Client: What does the starting design look like, and how does it sit on its target?

Consultant: The target is cleavage and polyadenylation specificity factor subunit 5 from Rozella allomycis, and the design is a 94-residue minibinder.

Target sequence: MSVIFPLSNYFIGVKDIVSDDYLSSRKKIEQLEKDYPTLGLHVSVEAVIVAHEHNHPLIFTPGGFLKIGEDEVEGLKRILNDLLAPVNETIEWEIGEVISHWWRPHFTMDMYPYPLPHIKQQKELKKVFLVGLPEKCTFSVPKAFKVAAVPMIDVYENRANFGAIISSIPHVLSRFQFVFA

Starting design: GSNIVFIPLGSSELISEIADVLSSSKSKEDILKFFDEAIKKNKDEKYVKRLKKLRNNVFISPTGKIYLIGDPDDFSDEELEKLLKELKEYKKKQ

Predicted starting complex, target first:
């Protein structure tokens, strides 16, 4: 049983970004291809963060790559704070369980929910976590980013527009009971 | 909030500015009209192909929100600057 709070509990401000390390999905794959011969399998983490508007669940899915040897929970907190925490602050994220795994078999956009058996060397493993918010907090979003919480029903069965990972979230979350505060 | 949701597959201040101008649109028809006018007046086949791809990604969801989902890597920085300029000019004529 998970409590989720109204989106109106959260103030969203703007901050100046101090790092331009964020890469587009295509640029991330190009970097992965350059690094893979040396570093091998890359692990990425993604949060599924849930709030609601009048009992309609909204989702937001930030993520990024772990550093080499980085603990996945600490890495996810780092990524989330870098993107969303006010300058010189942290947000008290409640990192929940891994709710799905996705494997990248090639240096392409394609990811699969299981490692393809004919591919001996997966390129990336993405772990998707359910992440809880404190009852209220302030977010600060870098100027260069546009962040939106989208209604869960908008991604439902909409792989063509949202891709396999995001469109699967409503089904993956169906085993959880959310209490709408 | 905005009826228009831009989901970035990458980010930059150019992309953020384009998203801001698009989010001020009043309807899906207004957005599509902009793309149709831009496609008609431009001669660069690669740019026009990318505009058509972006136009085809505009949709209305079950909640009535208007989504524009784009891969900014399809566009060069020069093309993004051009798109932003054309959007601002279109909005001035409104």
């Amino acid at each position: 049983m998970s409590v989720i709070f109204p989106l109106s509990n959260y103030f969203i401000g703007v901050k100046d970004i101090v790092s331009d390390d964020y890469l587009s999905s295509r640029k991330k794959i190009e970097q992965l291809e350059k690094d893979y011969p040396t570093l091998g399998l890359h692990v990425s983490v993604e949060a599924v963060i849930v709030a609601h508007e009048h009992n309609h669940p909204l989702i937001f899915t930030p993520g990024g790559f772990l550093k080499i040897g980085e603990d996945e929970v600490e890495g996810l907190k780092r990524i989330l704070n870098d993107l969303l925490a006010p300058v010189n602050e942290t947000i008290e994220w409640e990192i929940g369980e891994v709710i799905s795994h996705w494997w990248r078999p090639h240096f392409t956009m394609d990811m699969y929910p299981y490692p393809l058996p004919h591919i001996k060397q997966q390129k990336e493993l993405k772990k998707v976590f359910l992440v809880g918010l404190p009852e209220k907090c302030t977010f600060s979003v870098p100027k260069a980013f546009k962040v939106a919480a989208v209604p869960m029903i908008d991604v439902y069965e909409n792989r063509a527009n949202f891709g396999a990972i995001i469109s699967s979230i409503p089904h993956v979350l169906s085993r959880f009971q959310f209490v709408f505060a | 909030g905005s009826n228009i949701v831009f989901i970035p597959l990458g980010s930059s201040e150019l992309i953020s500015e384009i998203a801001d101008v698009l989010s001020s649109s009043k309807s899906k028809e207004d957005i599509l009209k902009f793309f149709d006018e831009a496609i008609k007046k431009n001669k660069d086949e690669k740019y026009v192909k990318r505009l058509k791809k972006l136009r085809n990604n505009v949709f209305i969801s079950p909640t009535g929100k208007i989504y524009l989902i784009g891969d900014p890597d399809d566009f060069s920085d020069e093309e993004l600057e051009k798109l932003l300029k054309e959007l601002k000019e279109y909005k001035k004529k409104q």

The binder's strands lie against target Val150, Pro151, Asp154, Asn161 and Phe162. Its first helix runs past target Lys143, Ala144 and Lys146, while an acidic loop meets target Ser24 and Arg26. All structures and changes in binding here are computed, not measured. Each candidate is compared with the reference, the best design so far.

Client: Binder Ile7, in the first strand, rests against target Phe162. How does Ile7→Gln compare with the reference?

Consultant: It is predicted to underperform by a wide margin, with no reliable placement on the target. A polar amide is probably a poor substitute for a branched hydrocarbon beside an aromatic ring, and it may also unsettle the binder's sheet.

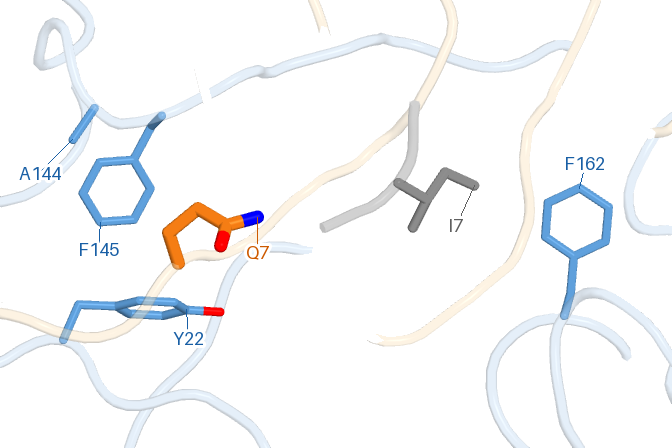
Ile7→Gln is laid onto the earlier design's pose near target Tyr22, Ala144, Phe145 and Phe162, with the old side chain gray, the new one orange and target residues blue. These views use one predicted model apiece and draw its polar contacts as dashes; the discussion ignores those that don't recur across predictions.

Client: Asp20, in the binder's first helix, forms a salt bridge with target Lys146. Would Asp20→Leu lose grip?

Consultant: Yes, its predicted grip loosens. Leucine finds no lasting contact, and binder Asp73 stops leaning on target Arg26. The likely cost is leaving the lysine without its negative partner.

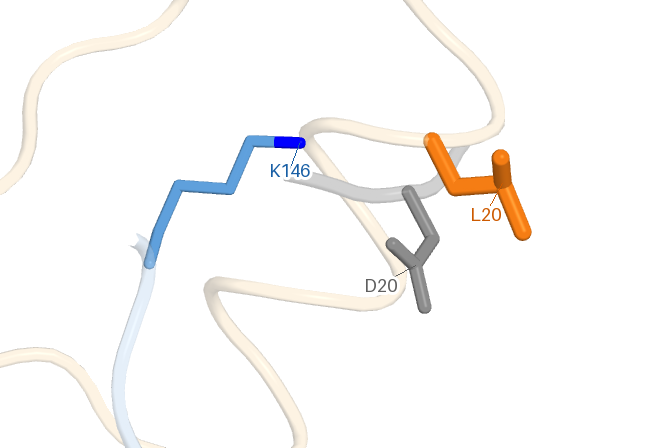
Asp20→Leu is shown with target Lys146.

Client: Besides Asp20 pairing with target Lys146, binder Phe59 in the second strand lies against target Asn161 and Phe162, and loop residue Asp74 pairs with target Arg26. Is Asp20→Glu/Phe59→Arg/Asp74→Pro a weaker or stronger partner?

Consultant: Far weaker, the predictions suggest, and its position becomes uncertain. Glutamate keeps the charge, but arginine puts a cation where two rings met, and proline removes a salt-bridging acid. The blame cannot be divided among them.

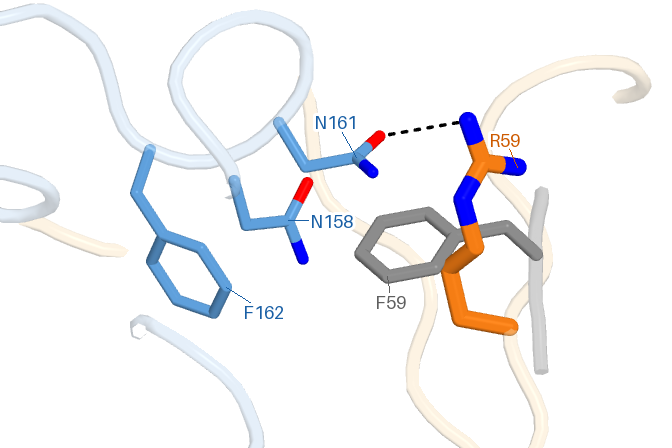
Phe59→Arg is shown with target Asn158, Asn161 and Phe162.

Client: Does Phe59→Met alone, at that contact with target Asn161 and Phe162, bind less or more avidly?

Consultant: Much less avidly in the model, with no dependable docking. Methionine is hydrophobic too, so greasiness alone seems insufficient. The flat, rigid ring probably matters.

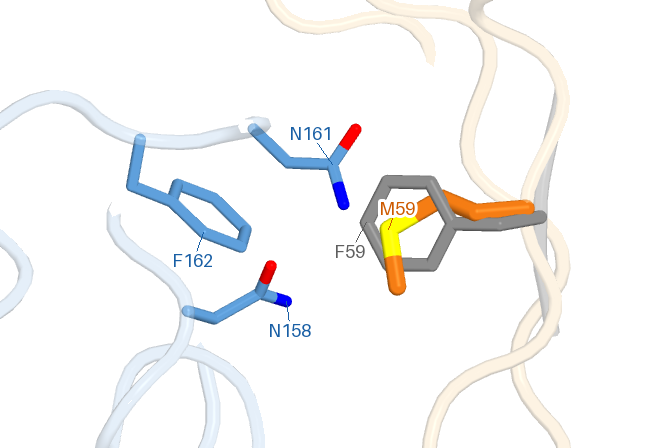
Phe59→Met is shown with target Asn158, Asn161 and Phe162.

Client: Binder Lys65, in the third strand, touches target Pro151. Tighter or looser after Lys65→Arg?

Consultant: Neither, really, as computed. Arginine keeps the proline contact and hydrogen-bonds to the backbone of target Ala149, while binder Glu13 reaches target Lys143. Either long, basic side chain seems to serve, and the added contacts bring no clear gain. Lysine stays.

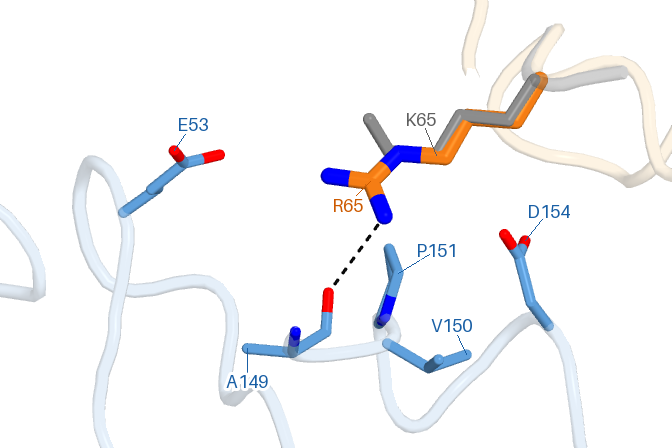
Lys65→Arg is shown with target Glu53, Ala149, Val150, Pro151 and Asp154.

Client: Binder Ser61, in the second strand, hydrogen-bonds to target Asp154. Asp73, in the acidic loop, bonds to target Ser24 and touches Arg26. How does binding shift, if at all, with Ser61→Pro/Asp73→Glu?

Consultant: Predicted binding shifts sharply downward, leaving no trustworthy arrangement. Proline lacks a backbone NH and could distort the strand, while glutamate may overreach the loop's partners. Either or both could be responsible.

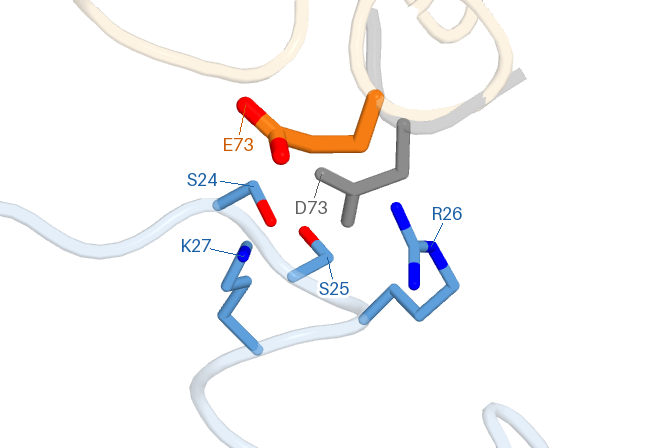
Asp73→Glu is shown with target Ser24, Ser25, Arg26 and Lys27.

Client: Binder Phe6, in the first strand, has no consistent contact with the target. How does Phe6→Val compare?

Consultant: It is expected to outperform the reference by a large margin, and it becomes the new reference. Valine does not touch the target either. Elsewhere, binder Pro62 meets target Asp154, and binder Glu13 touches target Lys143 but also nears the like-charged target Asp16. These contacts hardly explain the gain. Valine favors strands, so it may help the binder's own fold.

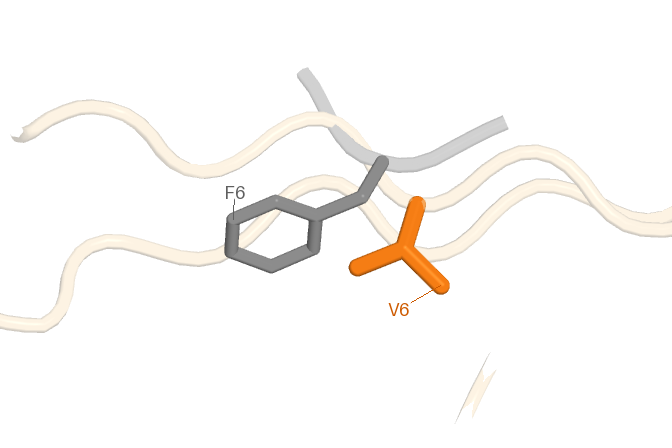
Phe6→Val is shown with no target residue close enough to be drawn.

Client: On that background, take binder Asp20, Phe59 and Ser61, which face target Lys146, the Asn161 and Phe162 pair, and Asp154, respectively. Would Asp20→Glu/Phe59→Tyr/Ser61→Tyr lose grip?

Consultant: Yes, the modelled grip loosens greatly, and no convincing complex emerges. An added hydroxyl at 59 or a bulky ring at 61 could crowd the target's surface, though no mutation is isolated here.

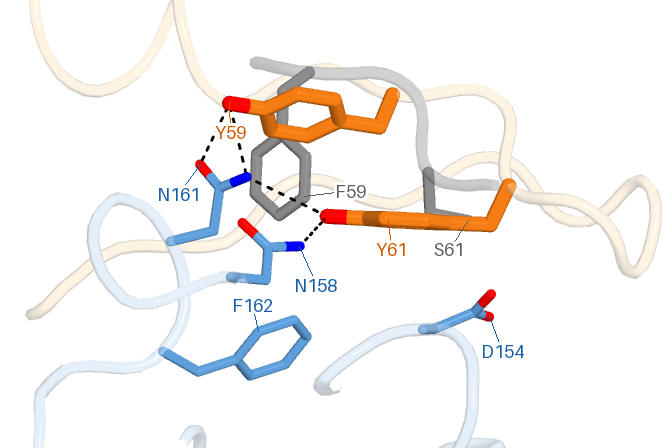
Ser61→Tyr and Phe59→Tyr are shown with target Asp154, Asn158, Asn161 and Phe162.

Client: Binder Ser11, in the loop before the first helix, now touches target Ala144 and Phe145. Ser23, in that helix, makes no regular contact. Is Ser11→Gly/Ser23→Glu weaker or stronger?

Consultant: Stronger, by prediction, so both mutations enter the reference. Gly11 makes a backbone-to-backbone hydrogen bond with target Tyr22, and Glu23 forms a salt bridge with target Lys146. Binder Ser16 trades its snug contact with target Ala144 for a bond to its backbone, while binder Pro62 leaves target Asp154. A more pliable loop and added negative charge by the lysine could both contribute.

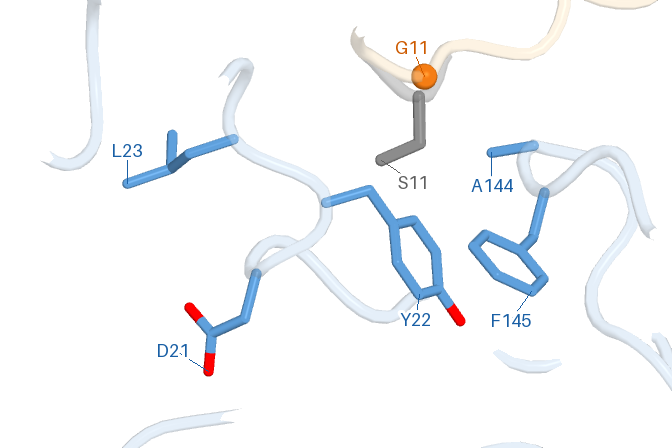
Ser11→Gly is shown with target Asp21, Tyr22, Leu23, Ala144 and Phe145.

Client: Binder Phe59 still meets target Asn161 and Phe162. Asp73 bonds to target Ser24, touches Arg26 and now pairs with Lys27. Does Phe59→Leu/Asp73→Ile bind less or more avidly?

Consultant: Far less avidly, the computation says, with no settled binding position. Losing the ring fits the methionine result, but removing an acid beside basic residues could also hurt.

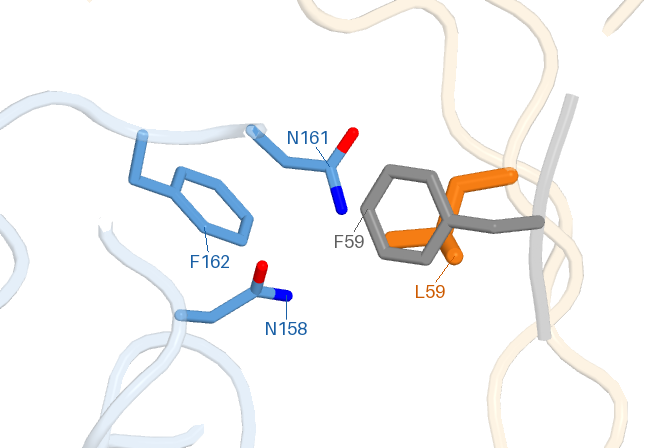
Phe59→Leu is laid onto the earlier design's pose near target Asn158, Asn161 and Phe162.

Client: Binder Ser16, in the first helix, bonds to the backbone of target Lys143 and Ala144 and touches Lys146. With Phe59 and Asp73 starting from the contacts just described, is Ser16→His/Phe59→Tyr/Asp73→Glu tighter or looser?

Consultant: Much looser in the prediction, and the fit cannot be placed reliably. Histidine may be too large to sit so near the target's backbone. The other mutations have each appeared in poorly scoring combinations, so the cause stays open.

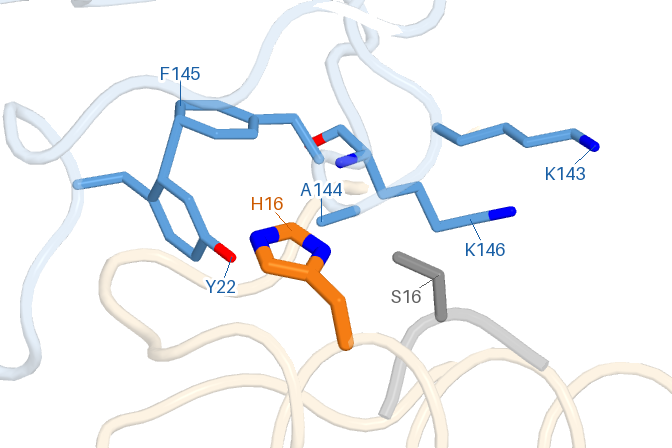
Ser16→His is shown with target Tyr22, Lys143, Ala144, Phe145 and Lys146.

Client: How does binding shift with Ser16→Pro alone, at that same site beside target Lys143, Ala144 and Lys146?

Consultant: The computed shift is downward. Proline touches target Ala144 but cannot donate serine's hydrogen bonds. Binder Glu13 loses target Lys143, and Asp20 loses its bridge to target Lys146, although binder Ile7 and Asp73 gain close contact with target Phe162 and Ser24, respectively. Proline may also disturb the helix.

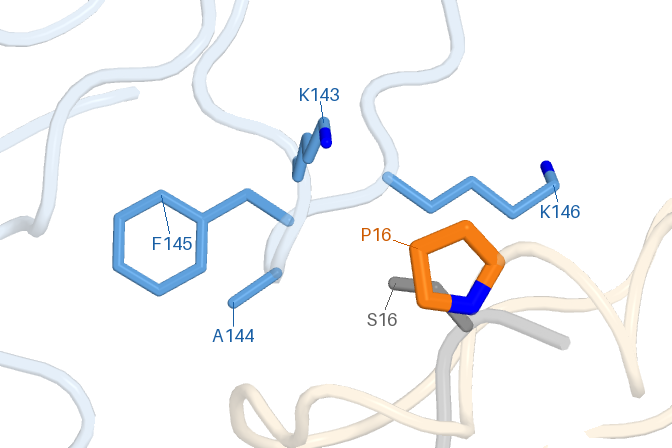
Ser16→Pro is shown with target Lys143, Ala144, Phe145 and Lys146.

Client: Binder Pro8, in the first strand, rests against target Lys146, and Asp71, in the acidic loop, pairs with target Arg26. How does Pro8→Gln/Asp71→Leu compare?

Consultant: It is predicted to fall far short of the reference. Gln8 bonds to the backbone of target Ala144 and binder Asp73 nestles against target Ser24, but Leu71 finds no stable partner. Losing the salt bridge, proline's rigid contact, or both probably outweighs those additions.

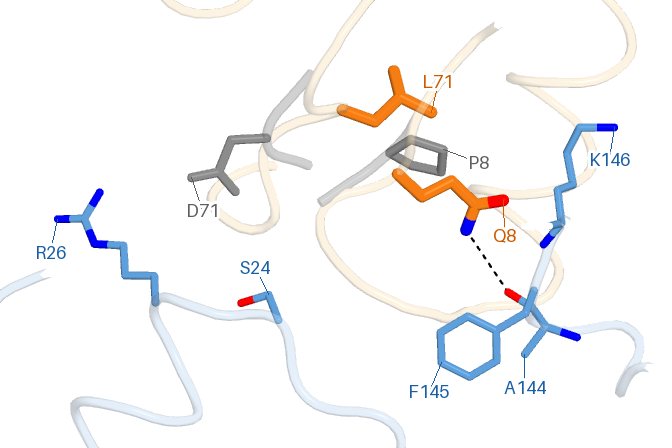
Pro8→Gln and Asp71→Leu are shown with target Ser24, Arg26, Ala144, Phe145 and Lys146.

Client: Binder loop residue Ser12 makes a backbone-to-backbone bond with target Ala144. Would Ser12→Asn lose grip?

Consultant: No, its expected grip stays about the same. Asparagine touches target Asp21 instead, and binder Lys53 no longer sits near the like-charged target Arg26. The changes may simply balance, and the reference stands.

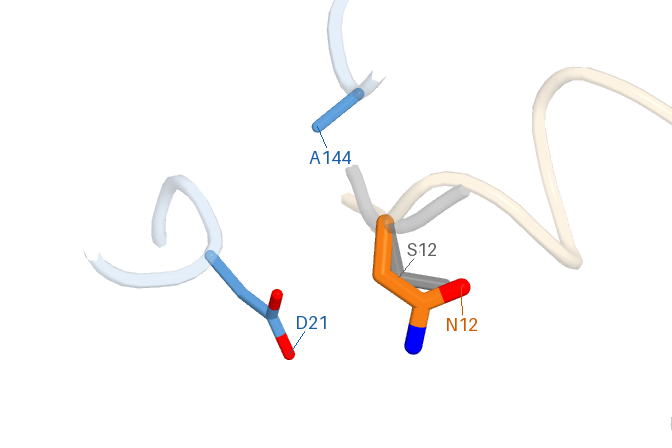
Ser12→Asn is shown with target Asp21 and Ala144.

Client: Binder Ser12 has that bond to target Ala144, Ile15 in the first helix has no persistent target contact, and Ser61 bonds to target Asp154. Is Ser12→Asn/Ile15→Gly/Ser61→Gly weaker or stronger?

Consultant: Stronger, according to the model, and all three are kept. Asn12 retains the backbone bond, Gly15 stays clear of the target, and Gly61 only grazes target Asp154. Binder Pro62 settles against target Ile153 and Asp154, and Glu23 presses closer to target Lys146, while Ser16 loses its bond to target Lys143. Since Ser12→Asn alone changed little, the glycines or the combination probably matter, perhaps by letting neighbors approach more closely.

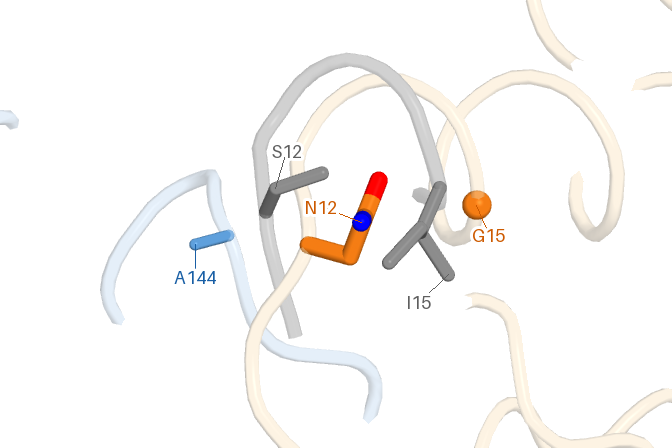
Ser12→Asn and Ile15→Gly are shown with target Ala144.

Client: Which design comes out best overall?

Consultant: That one, carrying Phe6→Val/Ser11→Gly/Ser12→Asn/Ile15→Gly/Ser23→Glu/Ser61→Gly. It is predicted to bind far better than the start, with a confidently modelled interface.

Final design: GSNIVVIPLGGNELGSEIADVLESSKSKEDILKFFDEAIKKNKDEKYVKRLKKLRNNVFIGPTGKIYLIGDPDDFSDEELEKLLKELKEYKKKQ

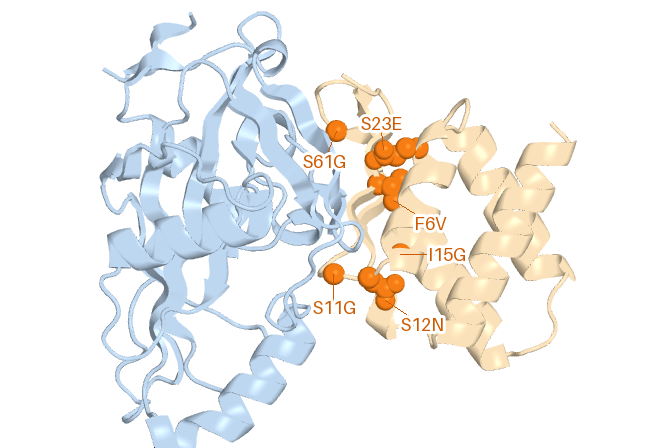
The whole final complex shows the target in pale blue and the binder in pale orange, with side chains that differ from the start as orange spheres.

Client: So what does this target want from a binder?

Consultant: The predictions favor phenylalanine at binder position 59, against target Asn161 and Phe162, with Ile69 and Tyr67 also covering that target ring. Binder Thr63 and Tyr67 supply hydrogen bonds to target Asp154, though neither was varied, and lysine or arginine suits position 65 beside target Pro151.

They also favor acids facing the target's basic residues: binder Asp20 and Glu23 at Lys146, and binder Asp71, Asp73 and Asp74 at Arg26 and Lys27. Serine suits binder position 16, bonding to the backbone of target Ala144, and valine is preferred to phenylalanine at position 6, away from the interface. Glycines at 11, 15 and 61 look favorable, but only in combinations.

The single mutations to avoid are glutamine at 7, proline at 16, leucine at 20 and methionine at 59. Every candidate that replaced Phe59, altered the loop's aspartates or put proline or tyrosine at 61 is predicted to bind far worse, although most carried several mutations at once.